# An antibody Fv against a sigma-70 region 4 domain

The starting design was an antibody Fv set against an RNA polymerase sigma factor 70 region 4 type 2 domain-containing protein from the Patescibacteria group. Every structure and outcome here was predicted, and nothing was measured.

Target: MTNLDKAISILPEHYRKVLELRFDKKFTIHETAEYMNLEMVAVRNLQYRALKELNQVLAELHRANAISKKYS

Starting design: VH: EVHLQQSGPELVKPGASVKMSCKTSGYTAPGPYVHWMKQSHGKSLEWIGGIELYDGDATYNQKFKVRATLTVGRSSSTAYMDLRSLTSEDSAVYYCVRPGQNGVSGMDVWGAGTTVTVSS VL: DIVLTQSPGSLTVSLGQRATISCRASESLKDRRLELLHWYQQKPGQSPKLLIYRASNLAFGIPARFNGSGSGTDFALTINPVEADDVATYFCQQSYRDVRTFGGGTKLEIK

A model of the two together, with the target as the first chain:
């Protein structure tokens, strides 16, 4: 299980869902808006926040792994 | 069974402001999104903007952004639109509208409209 | 902004005949299989009512004599047969861009 897979799994569900639709399913913004029953602007904002949180979680996982190796 | 109840007609003088309301019912969580439309007599519709009732995030048509403010009363599930610096060109019916849900697109539920008359 | 041009501006037909209303967009409203163009009916003194969403899907409770067609930039609303209850103004509207725009409307009248 990659750090990416791990990071995605611990995101809030709506963040995880928008990232799944946009990047795994390759939905466009229009398709994502229709599927999630959201306005297009809401999808863009949600995606931005989801990516920001994902990057933060990835950085934390990397730091935690480095600390764990240092003290194990 | 979604219903949008709009406030009553407004008669105002040029330069005044008006604040109209749109009460929503038939809620689901998170709160619904509400669009605002302008229709001058005998003409088509213009999109003013929209707002999420849950968090109050508003998006505007740039044409209206200087004079229109969209707000929400979360505890009352009510959307508000404040129009400032009114002229005779603002005389119109103003609709609040909810978008379709569960696979239905477009503007599905319309309020009865608030008529604004700007008289000199 | 996307400009929607409706034609004709007004239309007079006999009961039982076919009415066809055109909507042309200044740019394509197609996103893969989505045609982001919708049709509304507005009877005198009433709010608009959704008829057709995404070009060809009937809204709930709309009779099958209403039919939407078209793709990309060219769309049509067909009413067949026309009934007395259909006296109204019809608008197309796009949701391809955040800034929604409407066609100028087509007034349908009965002879």

Numbering is sequential along each chain. Binder residues carry VH or VL, and all others belong to the target.

The light chain covered the target from K26 to E34. VL D31, VL L34, VL L36 and VL Y96 surrounded H30, while VL R32 and VL R54 formed salt bridges with E31 and E34, respectively. Further along, VH Y33, VH H35 and VL R100 converged on E39, and VL D98 paired with R44. CDR-H3 reached E34 and N37.

## Step 1: VL R32→W

The VL R32→W form was predicted to grip the target far less tightly than the starting design, our first baseline. This CDR-L1 arginine had paired with E31, rested on T28 and hydrogen-bonded to the K26 backbone. With tryptophan, no reliable pose emerged. A bulky, neutral ring probably could not replace those polar interactions.

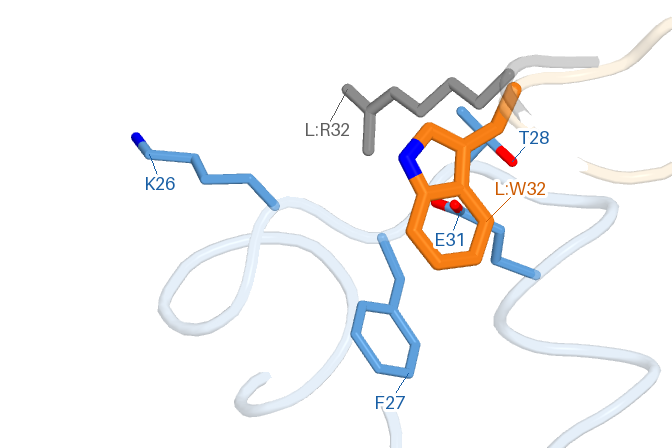
VL R32→W laid onto the earlier pose, with the old side chain gray, the new one orange and target K26, F27, T28 and E31 blue. Each close-up shows one of several predicted models, with close polar atoms joined by dashes; the text follows the consensus of the predictions, so the two can differ.

## Step 2: VL L36→Y

With VL L36→Y in place, the modelled binder fell far short of the baseline. The leucine, also in CDR-L1, had lain against H30, and the variant could not be placed with confidence. I suspect the larger ring crowded an already enclosed histidine.

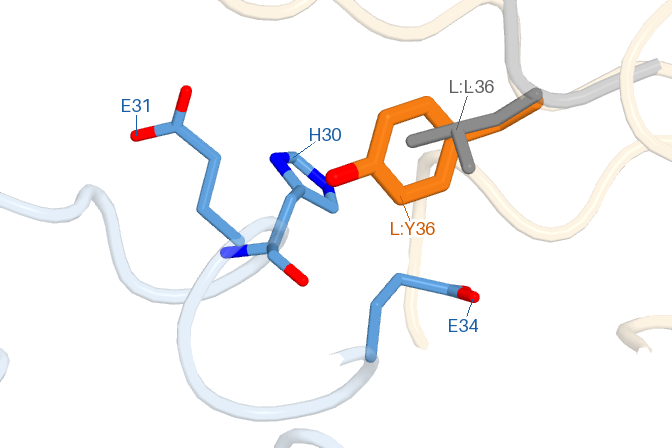
VL L36→Y on the earlier pose, beside target H30, E31 and E34.

## Step 3: VH Y33→L

The predicted effect of VH Y33→L was much weaker binding. This CDR-H1 tyrosine had packed against E39, and leucine left the pose uncertain. A branched aliphatic group may have been a poor replacement for the flat ring.

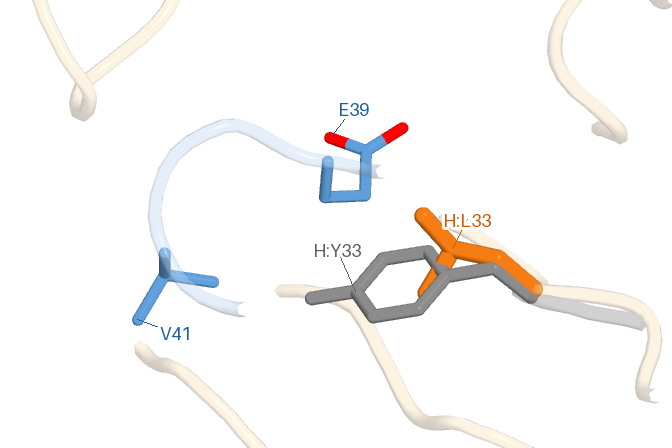
VH Y33→L on the earlier pose, near target E39 and V41.

## Step 4: VH Y33→S

The VH Y33→S form was computed to hold the target less tightly. Serine still touched E39 and added a hydrogen bond to it, while the VH N102 backbone gained one to N37. Polarity may explain why serine did less harm than leucine, but the new bonds apparently did not make up for tyrosine's broad surface.

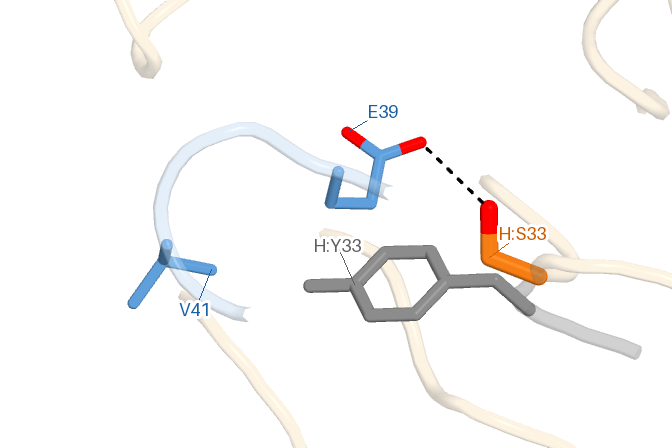
VH Y33→S with target E39 and V41.

## Step 5: VL L36→K

With VL L36→K, the binder was predicted to underperform the baseline badly. No convincing pose remained to show what became of the packing on H30. Since both tyrosine and lysine fared poorly, the position seemed to need a compact, nonpolar side chain.

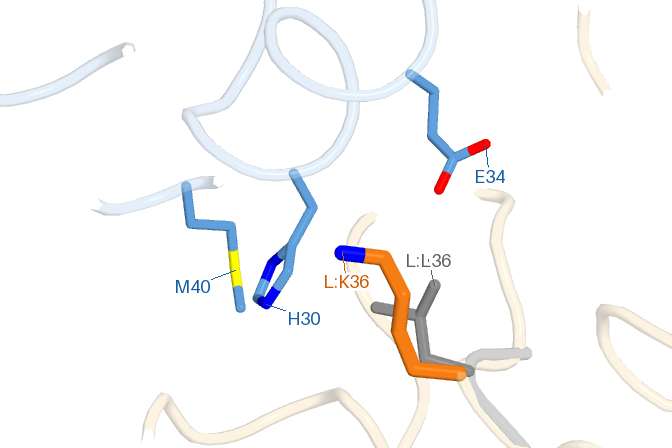
VL L36→K on the earlier pose, near target H30, E34 and M40.

## Step 6: VL R32→H

The expected effect of VL R32→H was weaker binding. Histidine touched T28 and E31 and hydrogen-bonded to the latter, but arginine's salt bridge and bond to the K26 backbone were gone. The VH N102 backbone again bonded to N37. Taken with tryptophan, this suggested that arginine's charge and reach mattered.

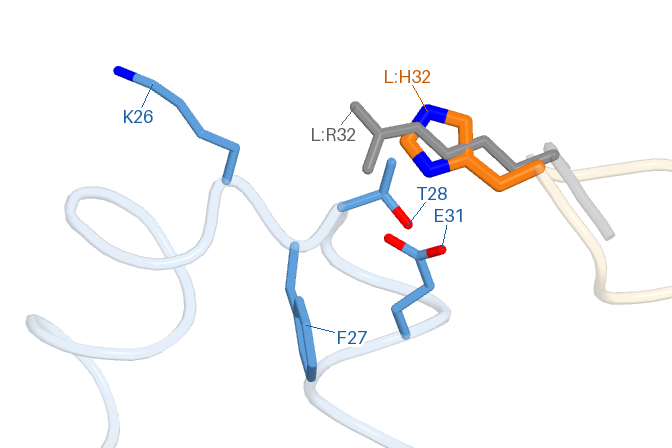
VL R32→H with target K26, F27, T28 and E31.

## Step 7: VH H35→L

The VH H35→L form had a looser predicted grip. The CDR-H1 histidine had hydrogen-bonded to E39, whereas leucine made no persistent contact. Elsewhere, VH P99 came against E39 and VL R32 left T28. Depriving the carboxylate of a polar partner was probably the main cost.

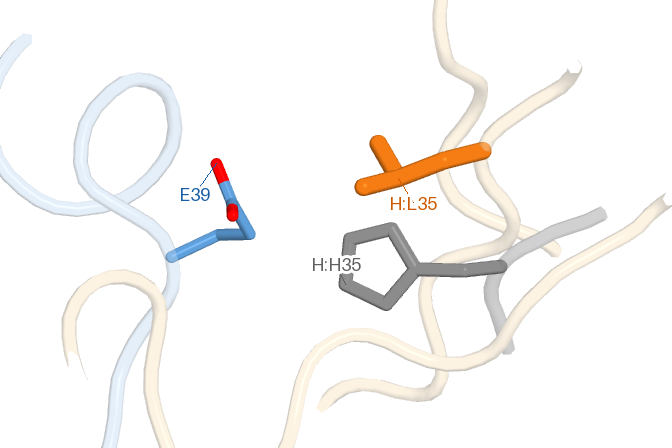
VH H35→L beside target E39.

## Step 8: VH H35→Y

With VH H35→Y in place, the modelled binder trailed the baseline. Tyrosine kept a hydrogen bond to E39 and added packing, so the contacts did not explain the loss. The starting design remained the baseline.

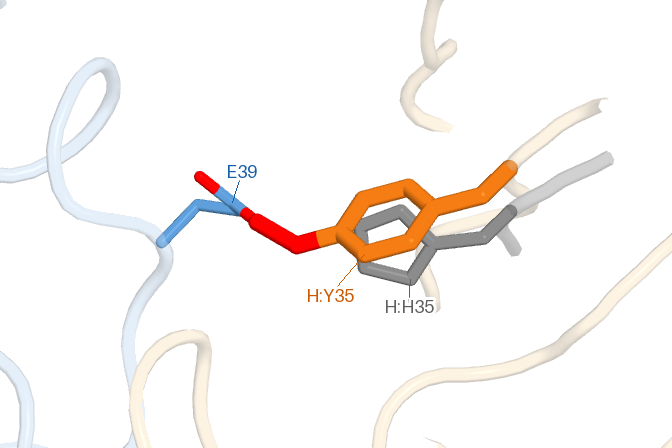
VH H35→Y beside target E39.

## Step 9: VL Y96→P

The computed effect of VL Y96→P was far weaker binding. This CDR-L3 tyrosine had met H30 through both packing and a backbone hydrogen bond. Proline gave no trustworthy pose, plausibly because its ring forced the main chain out of the geometry that bond required.

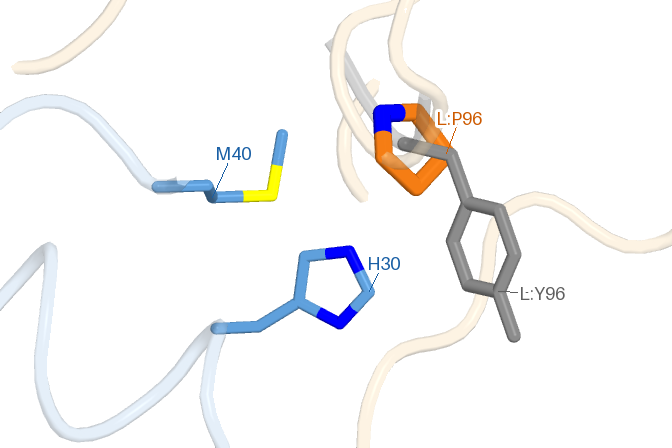
VL Y96→P on the earlier pose, near target H30 and M40.

## Step 10: VH N102→G

The VH N102→G form was predicted to grip more tightly and became the baseline. The CDR-H3 asparagine had only grazed N37, whereas glycine made a backbone hydrogen bond to it. Neighbouring VH Q101 now packed against E34 and bonded to its backbone, although VL R54 lost its salt bridge there.

A backbone bond to N37 had also appeared in two poorer variants, so it was no guarantee of improvement. My reading is that glycine's flexibility let this whole stretch of loop settle against the target.

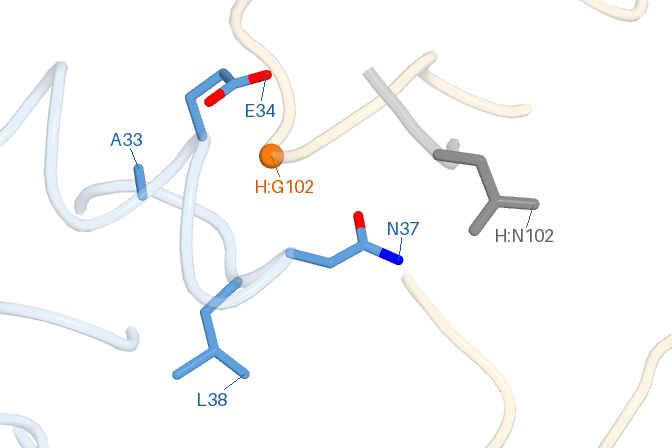
VH N102→G, with the old binder laid onto the new pose, near target A33, E34, N37 and L38.

## Step 11: VH V104→K

With VH V104→K, the binder was predicted to underperform the new baseline. The CDR-H3 valine had nestled against E34 and M40, but lysine merely brushed E34. VH S105 gained a hydrogen bond to E34, yet VH Q101 lost its hold on E34 and N37, and VL D31 came close to the like-charged E31. Even beside a glutamate, compact packing seemed worth more than a positive charge.

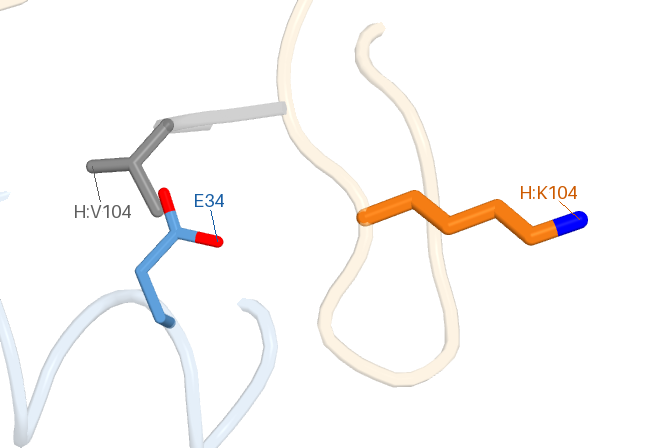
VH V104→K, with the old binder laid onto the new pose, beside target E34.

## Step 12: VL D31→S

The predicted effect of VL D31→S was stronger binding, and the substitution joined VH N102→G in the baseline. In the preceding baseline, this CDR-L1 aspartate had touched and hydrogen-bonded to both T28 and H30. Serine gave up only the packing on T28, and the VL R33 backbone gained a bond to E31. Removing a negative charge from the neighbourhood of E31 probably helped the loop approach.

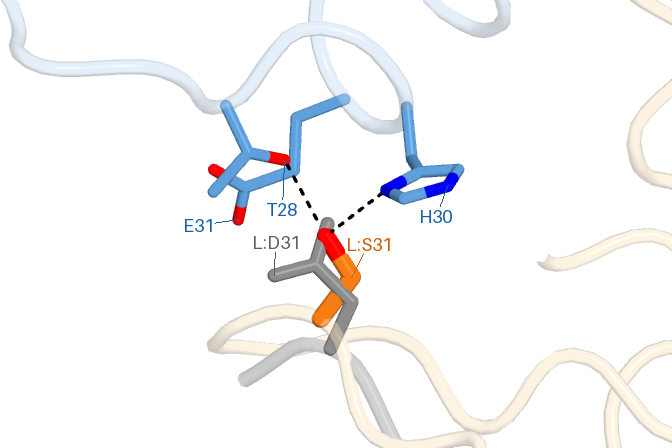
VL D31→S with target T28, H30 and E31.

## Step 13: VL Y96→L

The VL Y96→L form was computed to grip about as tightly as the baseline and was not carried forward. Leucine preserved both the backbone bond and the packing with H30, suggesting that an aromatic ring was dispensable.

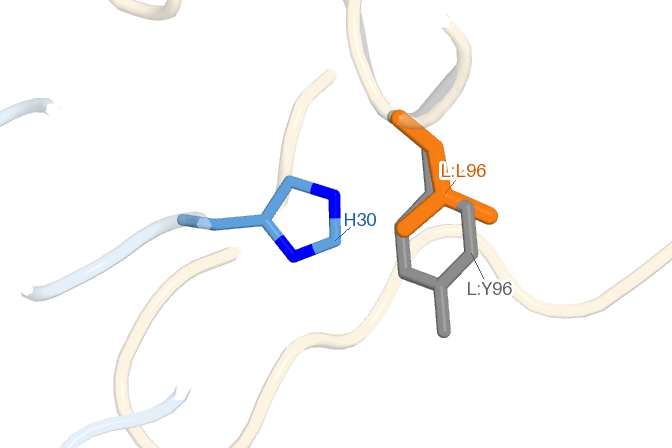
VL Y96→L beside target H30.

## Step 14: VL S31→Q

With VL S31→Q in place, predicted binding fell far below the baseline. Serine had bonded to T28 and H30, while glutamine yielded no dependable pose. Glutamine is also neutral and polar, so its extra length was the likelier problem.

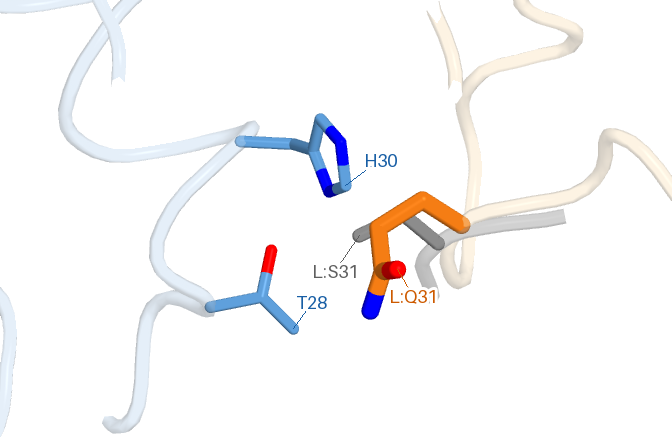
VL S31→Q with target T28 and H30.

## Step 15: VL Y96→F

VL Y96→F was expected to leave binding about the same, and tyrosine stayed. Phenylalanine retained the packing and backbone bond with H30, so the hydroxyl apparently added little.

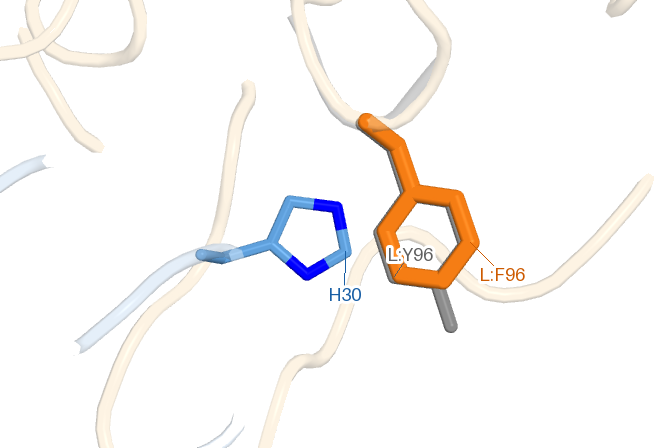
VL Y96→F beside target H30.

## The design with VH N102→G and VL D31→S

The best design carried these two substitutions and was predicted to bind far better than the start, with a confidently modelled interface.

Final design: VH: EVHLQQSGPELVKPGASVKMSCKTSGYTAPGPYVHWMKQSHGKSLEWIGGIELYDGDATYNQKFKVRATLTVGRSSSTAYMDLRSLTSEDSAVYYCVRPGQGGVSGMDVWGAGTTVTVSS VL: DIVLTQSPGSLTVSLGQRATISCRASESLKSRRLELLHWYQQKPGQSPKLLIYRASNLAFGIPARFNGSGSGTDFALTINPVEADDVATYFCQQSYRDVRTFGGGTKLEIK

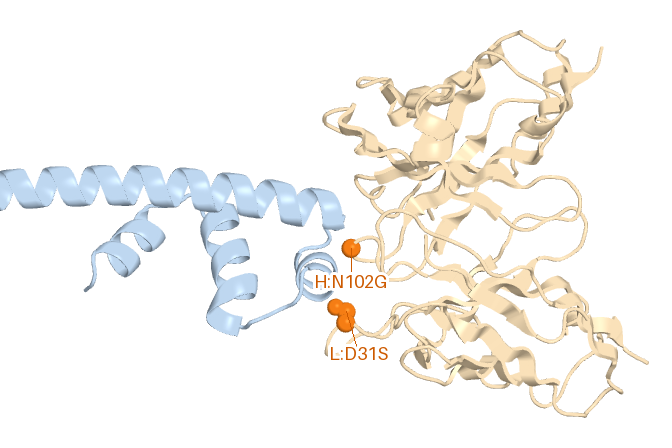
The final complex, with the target pale blue, the binder pale orange and the substitutions VH N102→G and VL D31→S as orange spheres.

The predictions favored positive or hydrogen-bonding partners for the target's glutamates. In the final model, VL R32 and VL R33 paired with E31, VL R54 again paired with E34, and VL R100 shared E39 with VH Y33 and VH H35. VL D98 supplied the opposite charge for R44. Of these positions, only VL R32, VH Y33 and VH H35 were varied, and each did best unchanged.

Around H30, the models preferred a small, neutral hydrogen-bonding residue at VL 31 and leucine at VL 36, while VL 96 accepted tyrosine, phenylalanine or leucine. Against E34, N37 and M40, they favored glycine at VH 102, with VH Q101 and a compact valine at VH 104 providing the packing. The changes they argued against were bulkier side chains at VL 31 or VL 36, lysine at the nonpolar packing positions, rings in place of VL R32, and proline at VL 96, where the backbone itself met the target.